Substitutions in a nanobody directed at a bacterial glutathione S-transferase

The target was a bacterial protein annotated as a glutathione S-transferase, possibly represented here by a single domain. The site was made up of a short helical stretch and neighbouring strands and loops, where acidic and aromatic side chains lay close together.

Target sequence: MTAPFILHIVPRSAWETAQSAGSYRGDTLDTEGFIHCSTVAQVLGPANIRFHGQQDLLLLRIDAGKVRSEIIYEDCYDSGDVFPHIYGLLNLDAVTEVIDFPPNQDGSFSLPSSLRG

Starting nanobody (VHH) sequence: QLQLVESGGGLVQAGGSLRLSCTASGFAYAMGWFRQGPGKEREFVASIFVRVSITNYADSVKGRFTISRDNAKNTLYLQMNSLKSEDTAVYYCAAASRPRPGGFRLPEQYDYWGKGTRVTVSS

Backbone model:
Amino acid sequence: MTAPFILHIVPRSAWETAQSAGSYRGDTLDTEGFIHCSTVAQVLGPANIRFHGQQDLLLLRIDAGKVRSEIIYEDCYDSGDVFPHIYGLLNLDAVTEVIDFPPNQDGSFSLPSSLRG
Amino acid sequence: QLQLVESGGGLVQAGGSLRLSCTASGFAYAMGWFRQGPGKEREFVASIFVRVSITNYADSVKGRFTISRDNAKNTLYLQMNSLKSEDTAVYYCAAASRPRPGGFRLPEQYDYWGKGTRVTVSS
């Protein structure tokens, strides 16, 4: 049985800062009260809407069972979908894989091969 | 229905301190303090995300005011130090029952409001 995981899109520089700091805060924890995450089935929606054409992005593969902060699946913005949200800092030992996430030539995103299937 | 009851307002000399309280009847995702001075629009003072205890402050009060919460009593506080005459206002407690974008700095982001408590800072 594969451990349940969730995904987070982050700029490479922000991830490097987190590795130096020892934890990841993200850019929305202070303004929205949580870190935005997605399931594999969900991740391309936010990627294409919010990150279109952006270079030097990473996907963090996060073992939900290792996250010390509370994870809540909820629809905070009436989108019609529930998304995983991390209510606090993300401990780095919960991140099991860091995957390059470049856009396609047209600026859209596709799932990395390691997450297909 | 969420009910909010403020207390602790009063008359204080400039340089003095006051602590406002706001008791909530139920769960809130975020709570905040706003104030309305004479002839002014209601303005943001401070907010707190209840679950994570992350706080935000208006620049005019940062370093002088502290927002905090006692989860057991479901009570929000505003400790006001180094009070100035320009802090004279009616102070309102506010609560939101769900998350919203924008940091909870705007009155539109809050669903429930108290009746307010008056603070007068004399020079």

All structures and changes in binding came from prediction, and none from measurement. Residues were numbered sequentially along each chain, without an antibody numbering scheme.

In the starting complex, binder Tyr29 in the first antigen-binding loop met target Glu32 and Tyr87. In and around the second loop, binder Phe49 and Ile54 covered target Leu29 to Gly33, while binder Arg51 and Val52 shared target Tyr87. The third loop reached target Thr31 and Cys76 to Asp78. Each variant was built on and compared with the working design, meaning the best up to that point.

Binder Arg98 to Lys, combined with Pro99 to Leu, weakened the modelled interaction. Arg98 had formed a salt bridge with target Asp78 and a hydrogen bond to the backbone of Cys76, a residue on which Pro99 also rested. The variant could not be placed reliably on the target. Either the lost guanidinium group or a less constrained third loop may have been responsible.

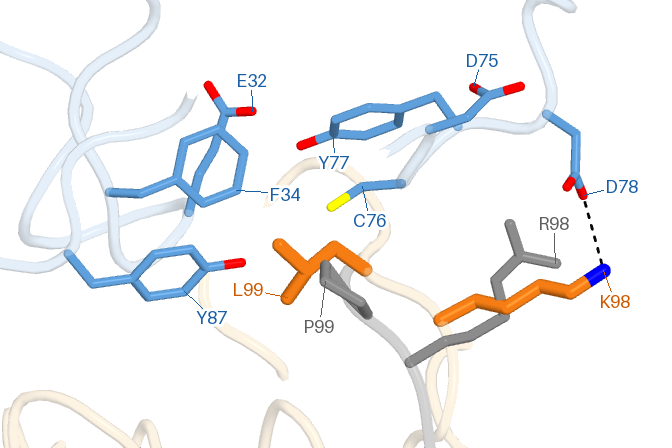
Binder Arg98 to Lys and Pro99 to Leu near target Cys76, Tyr77 and Asp78, with old side chains gray, new ones orange and target residues blue. The close-ups each come from a single predicted structure, whose polar contacts are dashed; only those that persist from model to model count as bonds in the text.

With binder Arg51 to Ile, the predicted interaction got weaker. Arginine had paired with target Glu70 while lying against Ile72 and Tyr87, and no dependable binding arrangement emerged without it. A short, branched hydrocarbon probably could not supply the same combination of reach and positive charge.

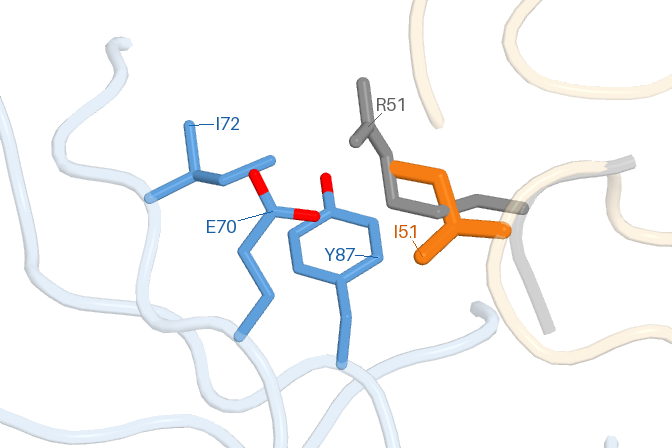
Binder Arg51 to Ile beside target Glu70, Ile72 and Tyr87.

Binder Phe49 to Gln also gave a weaker modelled interaction. The phenyl ring had lain across target Thr31, Glu32 and Gly33, at the end of the helix. The new complex was uncertain, but a flexible, polar amide was plausibly a poor replacement for that flat surface.

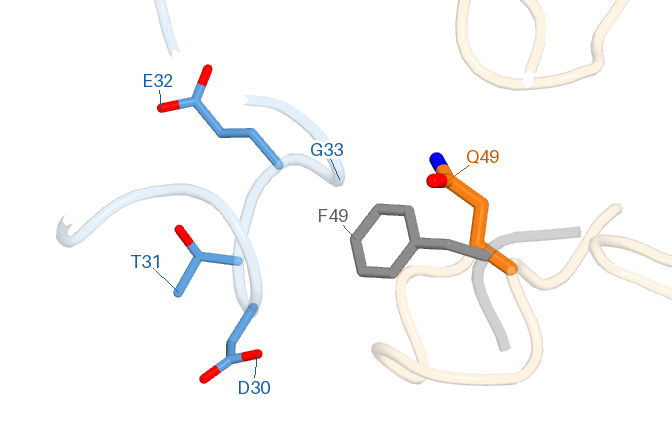
Binder Phe49 to Gln, shown with target Asp30 through Gly33.

After binder Val52 to Leu, the computed interaction weakened. Valine had sat against target Tyr87, whereas the leucine variant had no well-defined position on the target. Both residues are hydrophobic, so the added length or different branching was the likelier difficulty. The starting sequence remained the working design.

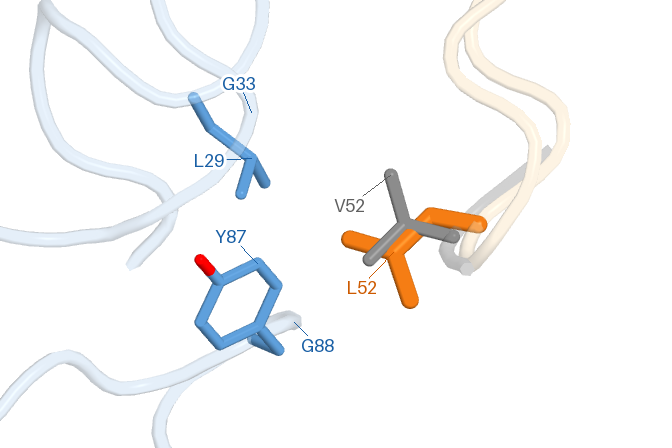
Binder Val52 to Leu among target Leu29, Gly33, Tyr87 and Gly88.

Binder Tyr29 to His made the modelled interaction much stronger. Histidine kept the hydrogen bond to the backbone of target Glu32 and the contact with Tyr87, and it also met target Phe34. Elsewhere, binder Phe49 gained contact with target Asp30, and binder Pro99 with target Phe34. The smaller ring, still able to donate a hydrogen bond, may have let the neighbouring loops settle closer. This variant became the working design.

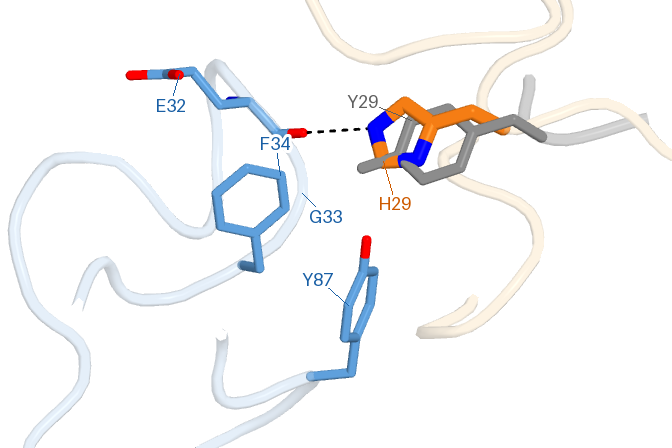
Binder Tyr29 to His with target Glu32, Gly33, Phe34 and Tyr87.

Pairing binder Val52 to Asn with Phe104 to Ile strengthened the predicted interaction. Asparagine lay against target Tyr87 as valine had, and added hydrogen bonds to the backbones of target Gly33 and Tyr87. Binder position 104 stayed peripheral, grazing target Thr31 before and both Asp30 and Thr31 afterwards. Binder Pro99 gained contact with target Tyr77, although binder Ile54 lost target Asp30 and binder Gly103 lost its backbone hydrogen bond with Thr31. The amide's new bonds offered one explanation, but the effects of the two substitutions could not be separated. Both were carried forward.

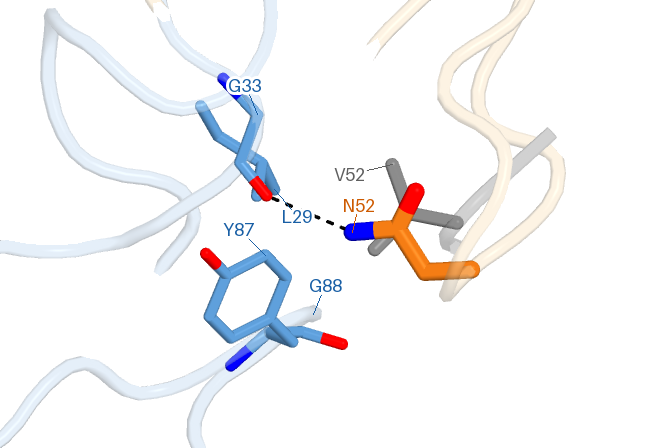
Binder Val52 to Asn among target Leu29, Gly33, Tyr87 and Gly88.

Binder Pro99 to His left the modelled interaction weaker. Histidine retained proline's contacts with target Phe34, Cys76 and Tyr77, reached Glu32 as well, and hydrogen-bonded to Glu32 and Tyr77. These contacts did not explain the decline. Proline's restraint on the loop backbone may have been worth more than the added bonds.

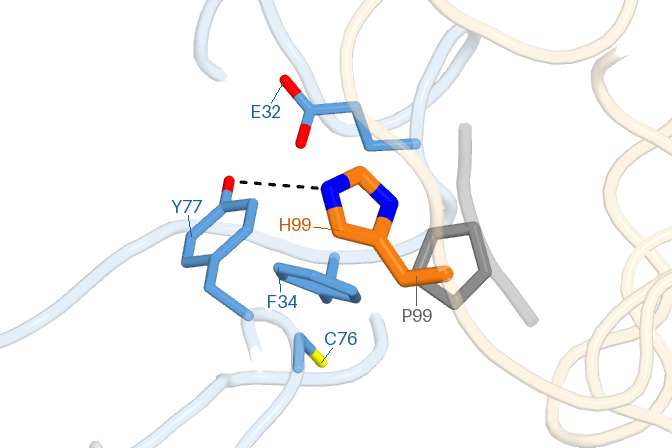
Binder Pro99 to His near target Glu32, Phe34, Cys76 and Tyr77.

The substitution of binder Asn52 to Ile weakened the computed interaction. Isoleucine touched target Leu29, Gly33 and Tyr87, and binder Ile54 regained target Asp30, but the hydrogen bonds from position 52 to the target backbone were gone. Covering polar backbone groups with hydrocarbon probably cost more than the extra packing returned.

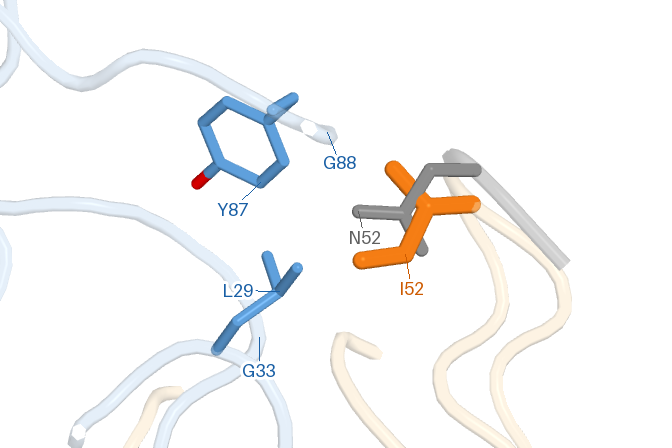
Binder Asn52 to Ile with target Leu29, Gly33, Tyr87 and Gly88.

When binder Phe49 to Gln was combined with Arg98 to Thr, the modelled interaction got much weaker. In the working design, Phe49 spanned target Asp30 to Gly33, while Arg98 now only brushed target Cys76. No trustworthy complex was obtained. Loss of the ring probably contributed, since Gln49 had already been unfavorable alone, though a cost from Thr98 could not be excluded.

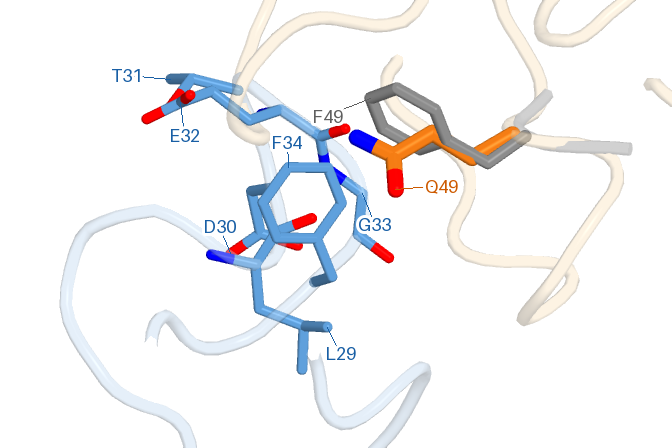
Binder Phe49 to Gln near target Leu29 through Phe34, with the variant laid onto the earlier design's pose.

Binder Asn52 to Thr left the predicted interaction about the same. Threonine kept the contact with target Tyr87 but made neither of asparagine's hydrogen bonds to the target backbone. Those particular bonds therefore seemed dispensable, and a compact side chain with some polarity may have been enough. The working design kept Asn52.

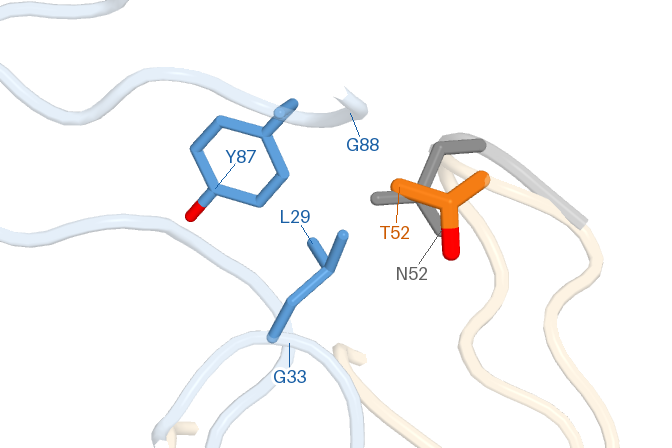
Binder Asn52 to Thr beside target Leu29, Gly33, Tyr87 and Gly88.

Together, binder Phe49 to Leu and Pro101 to Asn greatly weakened the modelled interaction. Phe49 had covered the end of the target helix and Pro101 had leaned on target Tyr77, but the variant's placement was too uncertain to assign contacts. Leucine preserved hydrophobicity without a flat face, and asparagine exchanged a rigid ring for a polar group. Either could have mattered.

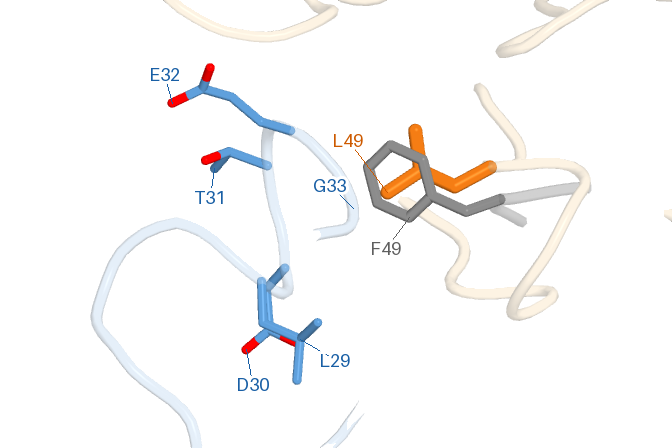
Binder Phe49 to Leu beside target Leu29 through Gly33.

Binder Phe49 to Ala, made alone, produced a far weaker computed interaction, and the nanobody found no convincing position. A methyl group could hardly cover target Asp30 to Gly33 as the ring had. Because glycine leaves the backbone accessible, this patch probably suited a broad side chain lying close against it.

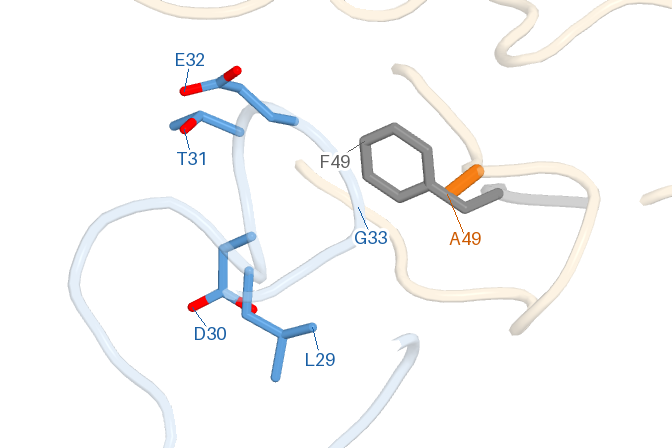
Binder Phe49 to Ala with target Leu29 through Gly33.

With binder Arg51 to Glu and Pro101 to Tyr, the modelled interaction weakened sharply. The original residues had contacted target Glu70, Ile72 and Tyr87, and target Tyr77, respectively, and their replacements could not be located with confidence. Repulsion between the new glutamate and target Glu70 was a plausible cause, although a bulky tyrosine might also have disturbed the third loop.

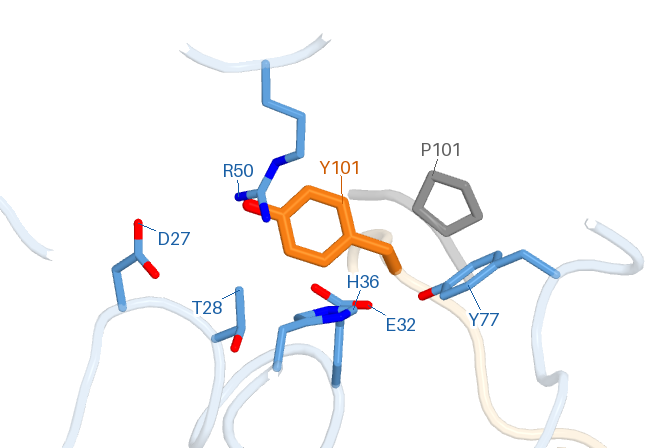
Binder Pro101 to Tyr near target Glu32, His36, Arg50 and Tyr77, with the variant laid onto the earlier design's pose.

Binder Phe49 to Arg made the predicted interaction much weaker. The ring's contacts had included target Asp30 and Glu32, yet a positive charge at this position yielded no reliable complex. The patch appeared to reward the shape of phenylalanine more than a charge complementary to its acids.

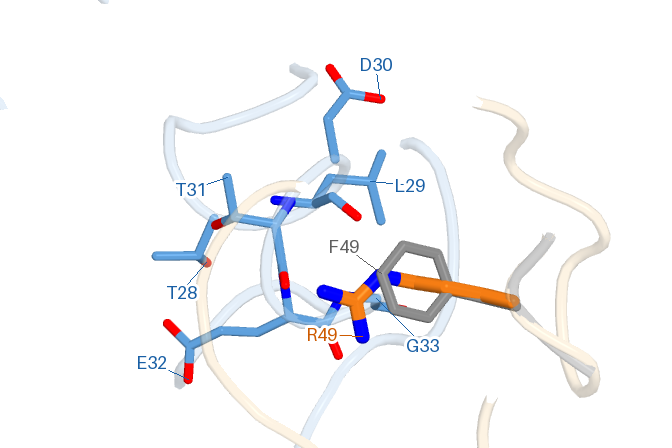
Binder Phe49 to Arg near target Thr28 through Gly33, with the variant laid onto the earlier design's pose.

Following binder Pro101 to Met, the modelled interaction was essentially unchanged. Methionine rested on target Tyr77 as proline had, which suggested that nonpolar contact with the aromatic ring sufficed here without proline's rigidity. Pro101 was retained.

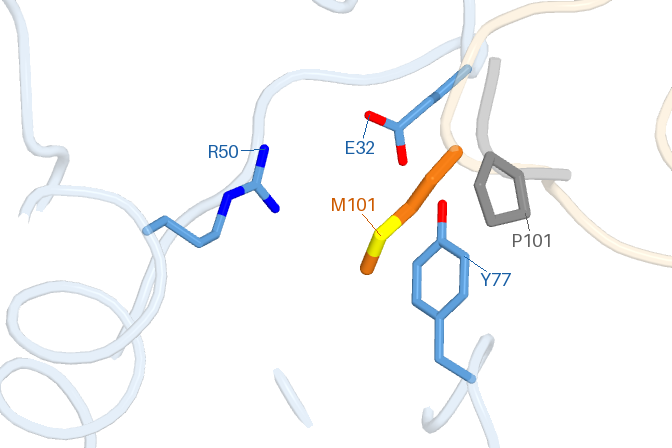
Binder Pro101 to Met with target Glu32, Arg50 and Tyr77.

Binder Arg51 to Met weakened the computed interaction. Methionine still touched target Tyr87 but lost both the salt bridge to Glu70 and the contact with Ile72. Taken with the isoleucine variant, this implied that hydrophobic bulk reproduced only part of arginine's role.

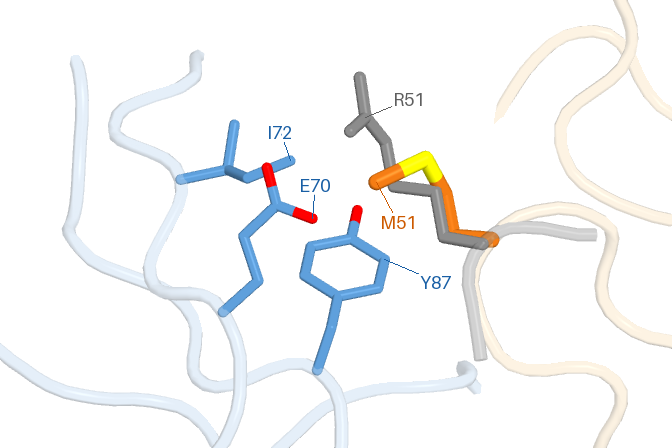
Binder Arg51 to Met near target Glu70, Ile72 and Tyr87.

The variant carrying binder Ile54 to Glu had a much weaker modelled interaction. Glutamate kept the contact with target Leu29 and formed a salt bridge with target Arg25. However, it also sat close to the like charge of target Asp30, and binder Arg51 lost its bridge to Glu70. Repulsion and the disruption nearby probably outweighed the new ion pair.

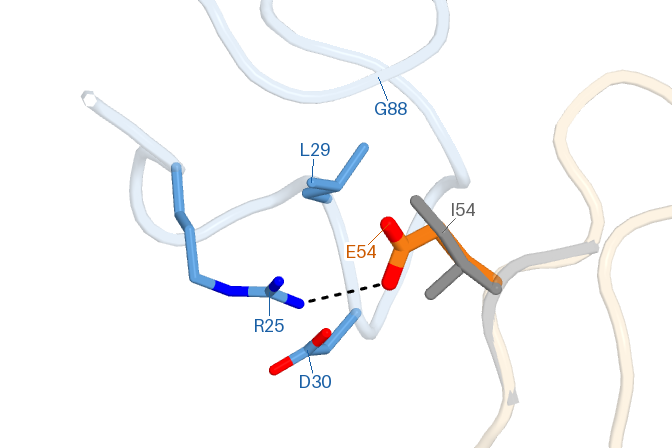
Binder Ile54 to Glu among target Arg25, Leu29, Asp30 and Gly88.

Binder Asn52 to Arg greatly weakened the predicted interaction. Asparagine had fitted against the backbone of target Gly33 and Tyr87, whereas the arginine variant lacked a credible binding geometry. Crowding was a reasonable inference, consistent with the leucine result and the tolerance of threonine.

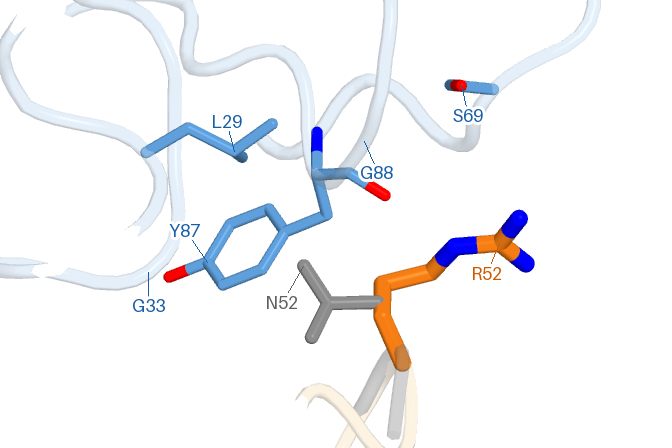
Binder Asn52 to Arg with target Leu29, Gly33, Ser69, Tyr87 and Gly88.

With binder Gly103 to Asp, the modelled interaction got stronger. Glycine had only skimmed target Thr31, while aspartate sat against it. Other third-loop contacts shifted too: binder Pro99 exchanged target Tyr77 for Glu74, binder Pro101 gained target Cys76, and the backbone of binder Gly102 hydrogen-bonded to target Glu32. The aspartate made no salt bridge, so the benefit may have come from added packing and a better-seated loop. The substitution was carried forward.

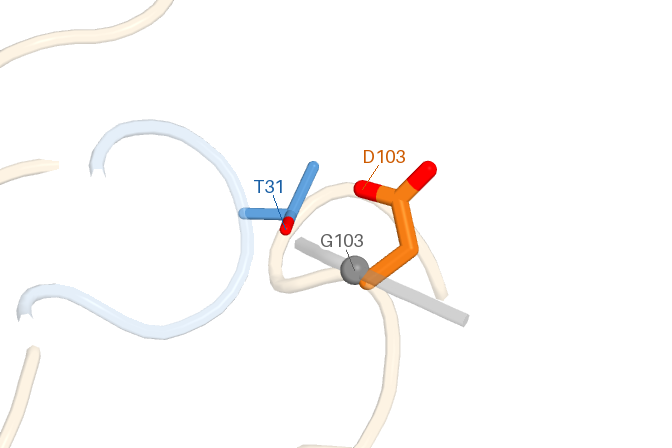
Binder Gly103 to Asp beside target Thr31.

The best design overall carried Tyr29 to His, Val52 to Asn, Gly103 to Asp and Phe104 to Ile. Its modelled interaction was much stronger than that of the start, and its interface was predicted with confidence.

Final nanobody sequence: QLQLVESGGGLVQAGGSLRLSCTASGFAHAMGWFRQGPGKEREFVASIFVRNSITNYADSVKGRFTISRDNAKNTLYLQMNSLKSEDTAVYYCAAASRPRPGDIRLPEQYDYWGKGTRVTVSS

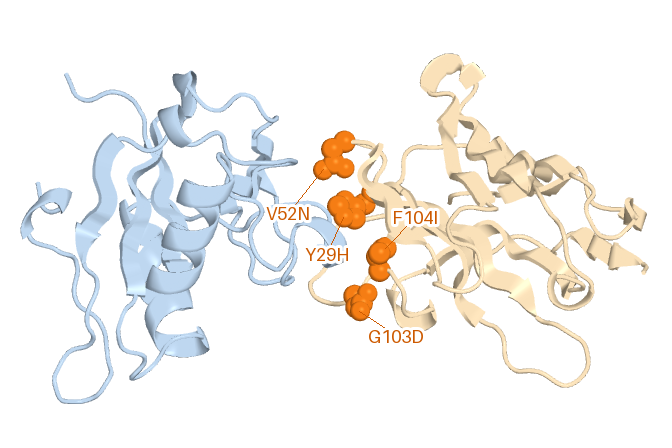
The whole final complex, with the target pale blue, the binder pale orange and side chains that differ from the start as orange spheres.

Overall, the predictions favored a binder that covered target Leu29 to Phe34 and gathered several side chains around target Tyr87. At binder position 29 they strongly preferred histidine to tyrosine, and in the final complex it touched target Phe34 and hydrogen-bonded to Tyr87 and the Glu32 backbone. They favored the flat ring of binder Phe49 over the helix end, the long, positive Arg51 facing target Glu70, and a small polar residue, Asn or Thr, at position 52. At position 54, nonpolar isoleucine against target Leu29 was much preferred to an acid.

In the binder's third loop, the predictions favored proline at 99, accepted proline or methionine at 101, and preferred aspartate to glycine at 103. Binder Arg98 paired with target Asp78 in the final complex, and Ile104 shared a backbone hydrogen bond with target Thr31, but neither position was varied alone. Binder Asn56, bonded to the backbone of target Asp30, was never varied. The predictions disfavored replacing Phe49, removing the charge of Arg51, putting a large or purely hydrophobic residue at 52, and placing a negative charge at 54 beside target Asp30.